# Mutating a minibinder against a DeoR-like repressor sensor domain

The binder covers a surface of exposed strands, loops and hydrophobic side chains, edged with charged residues. The target is a DeoR-like transcriptional repressor C-terminal sensor domain-containing protein from Gammaproteobacteria, and the binder is a 65-residue minibinder. All structures and binding effects described here are computed, not measured.

Target sequence: MLKDAPCEVILLGGVYQKKSESMVGPLTRQCIQQVHFSKAFIGIDGWQPETGFTGRDMMRTDVVNAVLEKECEAIVLTDSSKFGAVHSYSIGPVERFNRVITDSKIRASDLMHLEQSKLTVHVVDI

Starting binder: MKLLTEAEIQQILYEMAVRRFAENQGVSDEMLAEFEEVVEEDRKKGRKPRPLLQSDNGVFLIEKN

Modelled complex:
């Protein structure tokens, strides 16, 4: 993958948030608005059926939601430990997402609820 | 002192972005392999990754064709 040609790496502007080592804020959101992409892989901090996907940091979650405002396939990539947790900031809505990729330690009840949400769920054996 | 070429800089930035995204998602080696395979499917269609650097935002982008 990497050896054939380097991909372009996008450097986001905005405010550097030391605790998360991430660029956040309105300028970061503006940078996202100027970028076009077909697919985005999204990390999450929590999932429950009633709350959907959630994040623990308001400013990072805002950047994720800025990406979700774009026209693209949205794919959650997460280890199964996030299912059952709820954090303060909504990522979503759940219907915005197309796929979830997670591992085989996901509880059967969480898997069932994800499948009821019409998401394509890809479970990786670990 | 030896200066890096633009290609070398882009490769380093890409590797940092991939490593950071994977670390932040807490993925197993099996999950990482699956992630890389999905990305490779897009590369075969001419859609290269466009990772976001210096970000614990939990996002990894694939360019639009």
């Amino acid at each position: 993958m990497l050896k054939d040609a380097p991909c372009e790496v996008i450097l986001l502007g905005g405010v550097y948030q030391k605790k998360s080592e991430s660029m956040v804020g309105p300028l970061t959101r503006q940078c996202i608005q100027q970028v076009h992409f077909s697919k985005a892989f999204i990390g999450i901090d929590g999932w429950q059926p009633e709350t959907g996907f959630t994040g623990r940091d308001m400013m990072r979650t805002d950047v994720v939601n800025a990406v979700l405002e774009k026209e693209c396939e949205a794919i959650v990539l997460t280890d199964s430990s996030k299912f059952g947790a709820v954090h303060s900031y909504s990522i979503g809505p759940v219907e915005r997402f197309n796929r979830v990729i997670t591992d085989s330690k996901i509880r059967a009840s969480d898997l069932m609820h994800l499948e009821q949400s019409k998401l394509t769920v890809h479970v990786v054996d670990i | 002192m030896k200066l890096l070429t633009e290609a070398e800089i882009q490769q380093i930035l890409y590797e940092m972005a991939v490593r950071r995204f994977a670390e932040n998602q807490g993925v197993s080696d099996e999950m990482l392999a699956e992630f890389e395979e999905v990305v490779e499917e897009d590369r075969k269609k001419g859609r290269k990754p466009r990772p976001l650097l210096q970000s614990d935002n939990g996002v990894f982008l694939i360019e639009k064709n």

Mutations are always in the binder. Each variant is compared with the working design, the best so far.

## 1. Positions 21 and 62

Aspartate goes in place of Phe21, which rests on target Phe41 and Leu77, and proline in place of Ile62, whose backbone pairs with target Ser38 and Lys39. This variant is a weaker predicted binder. It has no reliable placement on the target. Aspartate probably suits the hydrophobic patch poorly, and proline lacks the amide hydrogen used in strand pairing.

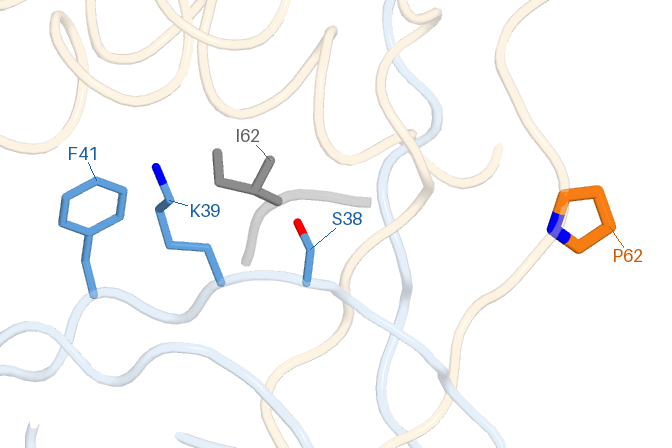
Proline in place of Ile62, overlaid on the earlier pose by target Ser38, Lys39 and Phe41, with the old side chain gray, the new orange and target residues blue. In every panel, a dashed line is a polar contact in that particular model; the text counts only contacts that most of the models share.

## 2. Positions 35 and 50

The variant has arginine in place of Phe35, another partner of target Phe41 and Leu77, and lysine in place of Arg50, salt-bridged to target Glu8. Swapped into the working design, these impair predicted binding. The docking is uncertain. Lysine conserves the charge, so losing the aromatic ring seems the likelier cause.

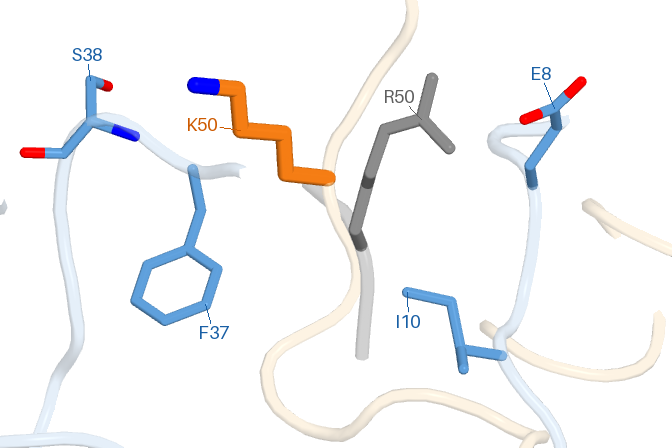
Lysine in place of Arg50, overlaid on the earlier pose near target Glu8 and Ile10.

## 3. Positions 31, 43 and 62

Phenylalanine stands in place of Met31, which nestles among target Leu77, Ile101 and Val124, alanine in place of non-contacting Arg43, and tryptophan in place of the strand residue Ile62. Together they make predicted binding weaker. No dependable complex emerges, perhaps because the larger rings crowd the interface.

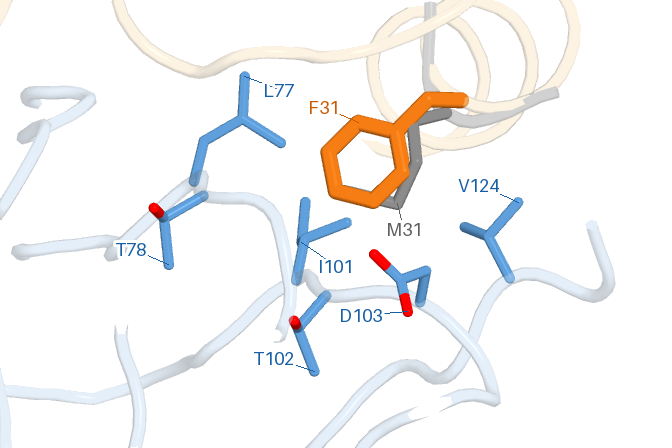
Phenylalanine in place of Met31, with target Leu77, Ile101 and Val124.

## 4. Positions 16, 43 and 63

Arginine is tried in place of Met16 and phenylalanine in place of Arg43, neither a steady contact, with aspartate in place of Glu63, whose backbone bonds to target Ser38. Checked computationally, this looks like a large upgrade and becomes the working design.

Arg16 forms a salt bridge with target Glu21, Phe43 meets target Ala5, and Asp63 hydrogen-bonds to target Ser38 through its side chain. Binder Gln25 also gains a backbone bond to target Asp79. The added contacts plausibly explain the gain, though no single mutation can be credited.

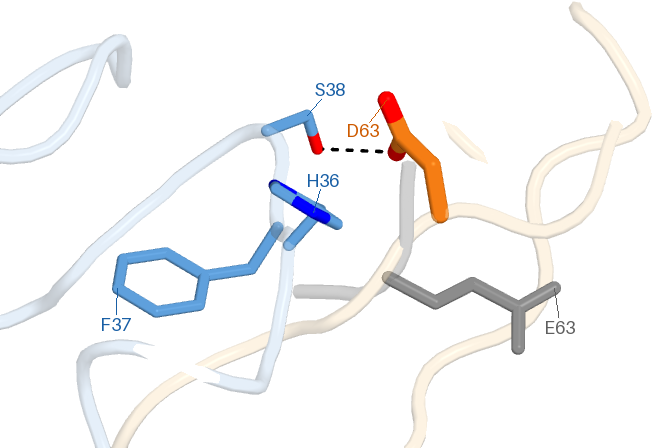
Aspartate in place of Glu63, with target His36, Phe37 and Ser38.

## 5. Positions 9, 25 and 31

This variant carries methionine in place of non-contacting Ile9, glutamate in place of Gln25, which bonds to target Ile44, Thr78 and Asp79, and leucine in place of Met31. For this binder, the combination hinders predicted binding. Glu25 trades those bonds for one to target Lys82, and Leu31 leaves target Leu77; either loss could matter.

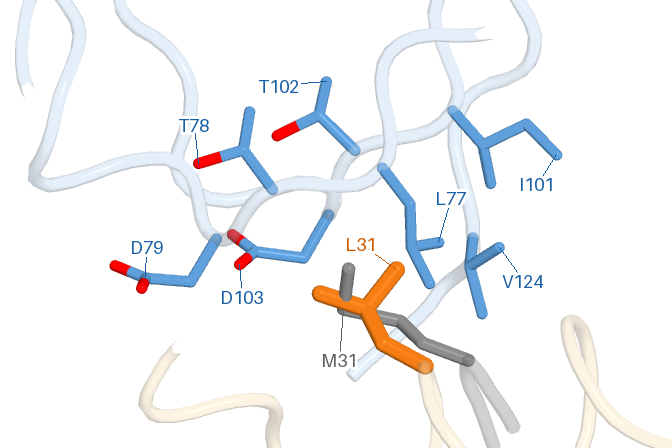
Leucine in place of Met31, with target Leu77, Asp79 and Val124.

## 6. Positions 9, 31 and 34

Methionine in place of Ile9 and leucine in place of Met31 recur, with phenylalanine in place of Glu34, which hydrogen-bonds to target His122. The computed outcome is a decline in binding. Phe34 cannot make that bond, and Leu31 loses target Thr78 and Asp103. Branched leucine may fit this site less well than flexible methionine.

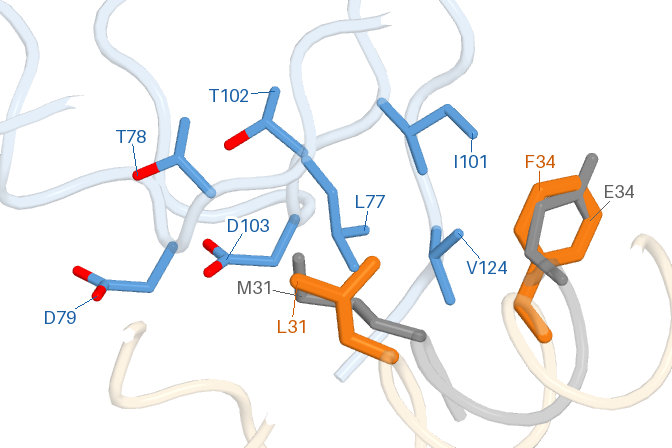
Leucine in place of Met31 and phenylalanine in place of Glu34, with target Leu77, Ile101 and Val124.

## 7. Positions 9 and 52

Methionine in place of Ile9 accompanies aspartate in place of Leu52, a loop residue lying against target Ile10, Leu12 and Phe37. The variant is expected to bind more weakly. Asp52 only grazes target Ile10, suggesting that a short, charged side chain cannot fill this hydrophobic site.

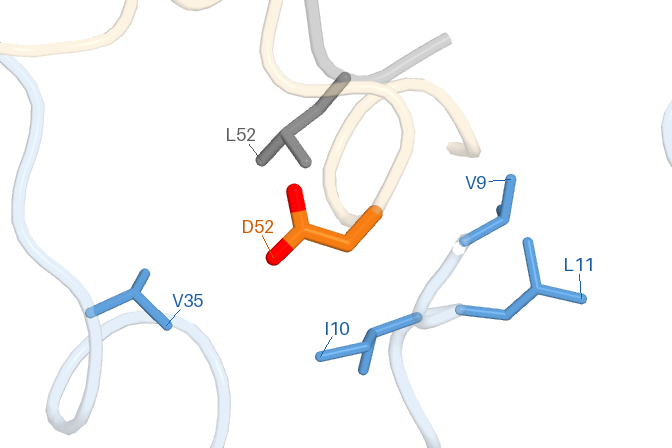
Aspartate in place of Leu52 near target Ile10 and Leu11, with the old binder overlaid on the new pose.

## 8. Positions 9, 27 and 39

Methionine in place of Ile9 is joined by leucine in place of Val27, which touches target Leu77, and isoleucine in place of Val39, which touches target Phe41. Swapped in, these boost predicted binding, and all three are kept. Leu27 now also reaches target Thr78, Ile39 retains its partner, and Met9 makes no lasting contact. Slightly larger hydrophobic side chains probably fill the interface better.

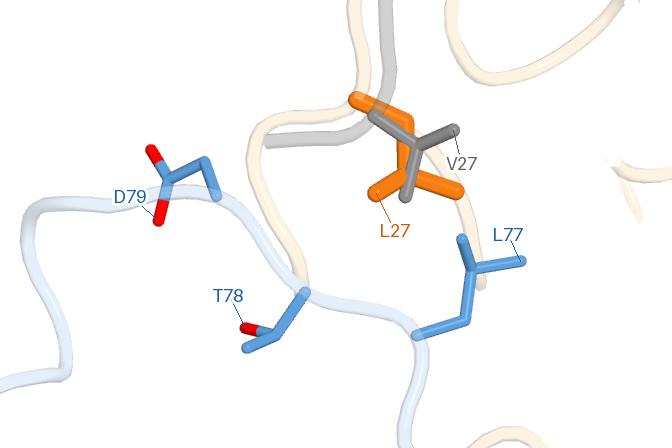
Leucine in place of Val27, with target Leu77, Thr78 and Asp79.

## 9. Positions 15, 52 and 61

Isoleucine goes in place of Glu15, which brushes target Leu2, methionine in place of Leu52, and asparagine in place of Leu61. Both leucines contact target Phe37. These mutations make predicted binding much weaker. The model cannot place the binder with confidence; polar asparagine at a hydrophobic strand position is a plausible cause.

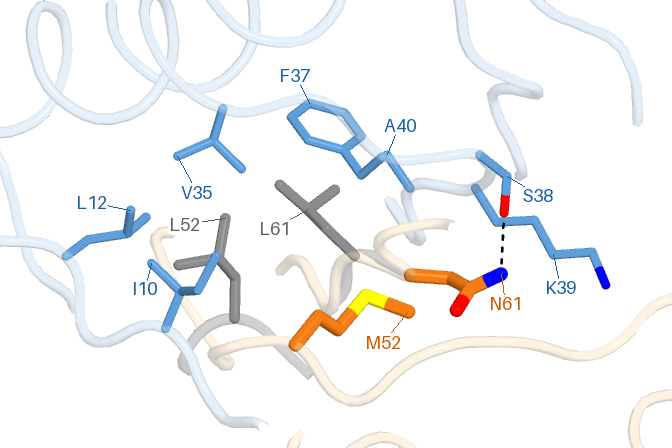
Asparagine in place of Leu61 and methionine in place of Leu52, with target Ile10, Phe37 and Ala40.

## 10. Positions 32 and 64

The variant has lysine in place of non-contacting Leu32 and leucine in place of Lys64, which lies along target His36, Phe37 and Ser38. In the calculation, it looks like a downgrade. Neither new residue holds a contact, and binder Arg16 loses its salt bridge. Lysine's long chain may help anchor the binder's tail.

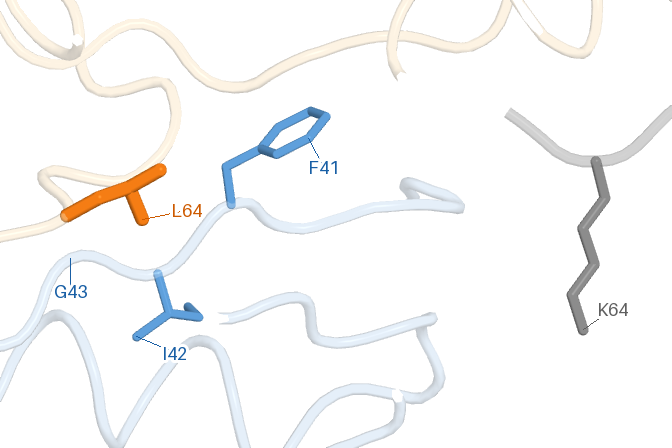
Leucine in place of Lys64, with target Phe41, Ile42 and Gly43 and the old binder overlaid on the new pose.

## 11. Positions 35 and 42

Serine stands in place of Phe35, which spans target Phe41 and Leu77, and asparagine in place of Asp42, salt-bridged to target Lys39. The pair hinders predicted binding. Ser35 no longer reaches target Leu77 and neutral Asn42 gives up the bridge, so both packing and charge pairing probably suffer.

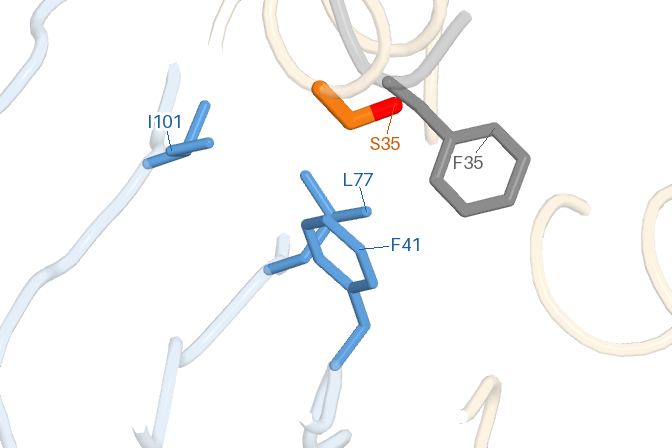
Serine in place of Phe35, with target Phe41, Leu77 and Ile101.

## 12. Positions 40, 43 and 60

The mutations are arginine in place of non-contacting Glu40, glutamate in place of Phe43, now skimming target Pro6, and tyrosine in place of Phe60, backbone-paired with target Phe41. The predicted outcome is essentially no change, and the working design stays. Arg40 and Glu43 make no steady contact, and Tyr60 only grazes target Val63 and Val64. The contacts do not explain this tolerance.

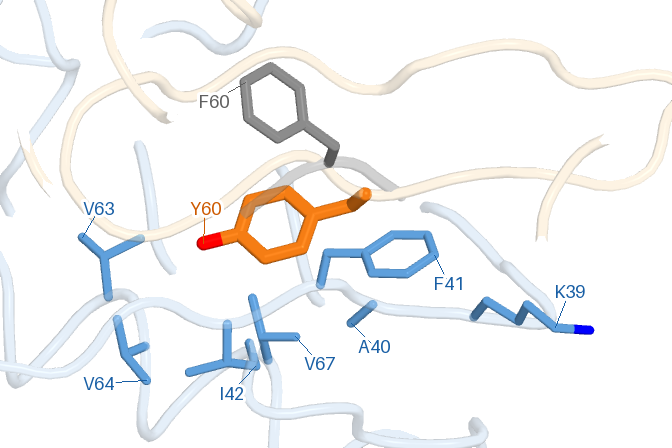
Tyrosine in place of Phe60, with target Phe41, Val63 and Val64.

## 13. Positions 9, 27 and 63

Three starting residues return: isoleucine in place of non-contacting Met9, valine in place of Leu27, which covers target Leu77 and Thr78, and glutamate in place of Asp63, beside target Ser38. This variant is a much weaker predicted binder. Val27 loses target Leu77 and binder Arg16 its salt bridge, while Glu63 keeps the backbone bond. These losses may account for only part of the drop.

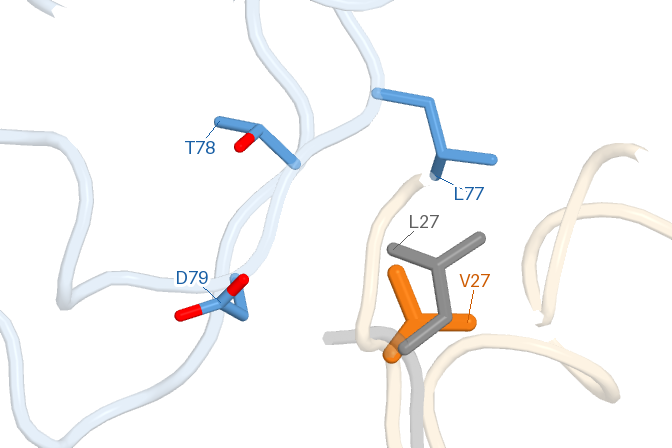
Valine in place of Leu27, with target Leu77, Thr78 and Asp79.

## 14. Positions 25, 57 and 62

Serine goes in place of Gln25, bonded to target Ile44, methionine in place of Asn57, bonded to target Gly43 and Arg60, and aspartate in place of strand-paired Ile62. Swapped in, they impair predicted binding. Ser25 loses target Ile44, Met57 shifts to target Val63 and Val67, and Asp62 no longer pairs. The lost hydrogen bonds are a likely cause.

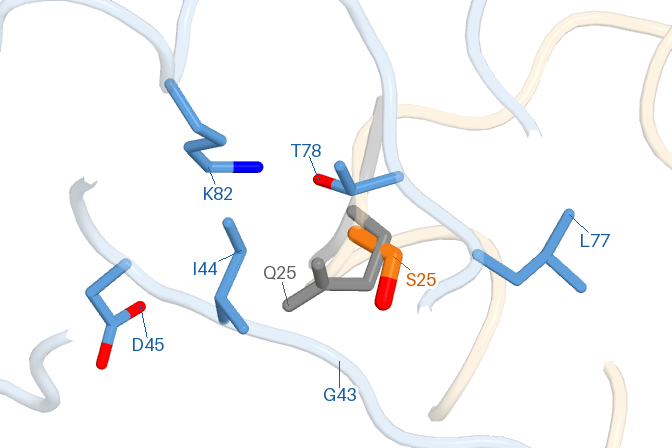
Serine in place of Gln25, with target Ile44, Thr78 and Lys82.

## 15. Positions 25 and 54

Glutamate in place of Gln25, beside target Ile44 and Thr78, comes with glycine in place of Gln54, which touches target Ser22 and bonds to the target Met23 backbone. They make predicted binding much stronger and enter the working design.

Glu25 keeps glutamine's bonds and adds a salt bridge to target Lys82. Gly54 bonds backbone to backbone with target Met23, perhaps because it lets the loop approach closely. Glutamate lacked this network in variant 5, so its value may depend on the accompanying residues.

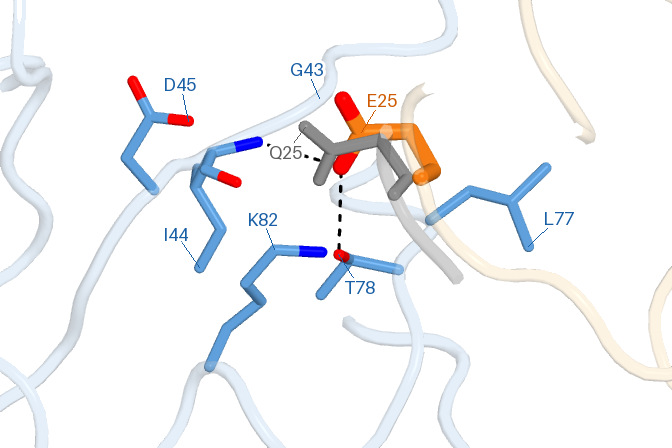
Glutamate in place of Gln25, with target Ile44, Thr78 and Lys82.

## 16. Positions 40, 54 and 55

The variant carries tyrosine in place of Glu40, now against target Leu2, glutamine in place of Gly54, bonded to target Met23, and alanine in place of Ser55, which brushes target Ser22. Computationally, it looks like a large downgrade. All three new residues make only glancing contact, and backbone bonds to target Met23 and Leu12 disappear. This fits a need for glycine in the loop, without isolating it.

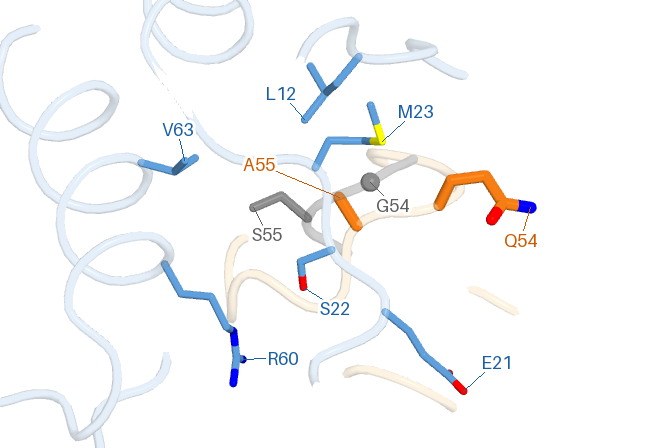
Glutamine in place of Gly54 and alanine in place of Ser55, with target Leu12, Ser22 and Met23.

## What the predictions favor

Variant 15 is the best overall, with a confidently modelled interface and much stronger predicted binding than the start. It retains the mutations of variants 4, 8 and 15.

Final binder: MKLLTEAEMQQILYERAVRRFAENEGLSDEMLAEFEEVIEEDFKKGRKPRPLLGSDNGVFLIDKN

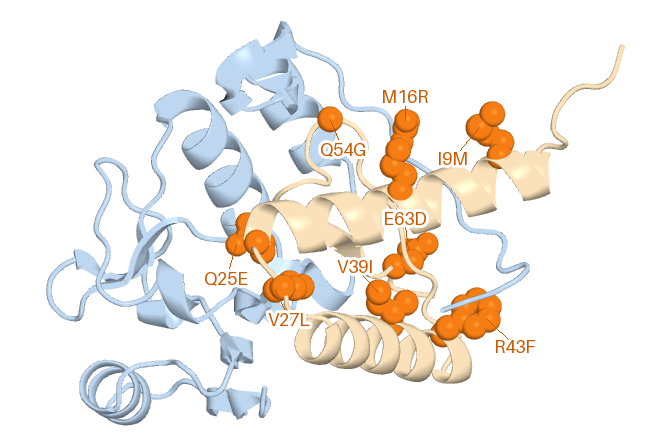
The final complex, with the target pale blue, the binder pale orange and side chains that differ from the start as orange spheres.

Because mutations came in groups, individual preferences are inferences. The predictions favor hydrophobic cover of target Phe41 and Leu77 by binder Phe21, Leu27 and Phe35, with flexible Met31 against target Ile101 and Val124. They also favor backbone pairing from binder residues 51–54 and 58–62, with leucines at 52 and 61 and glycine at 54.

At the edges, the favored binder residues are Glu25 facing target Lys82, Asp42 facing target Lys39, and Asp63 and Lys64 beside target Ser38. The predictions argue against polar or charged residues at binder positions 21, 35, 52 and 61, against leucine or phenylalanine at 31, and against proline, tryptophan or aspartate at 62.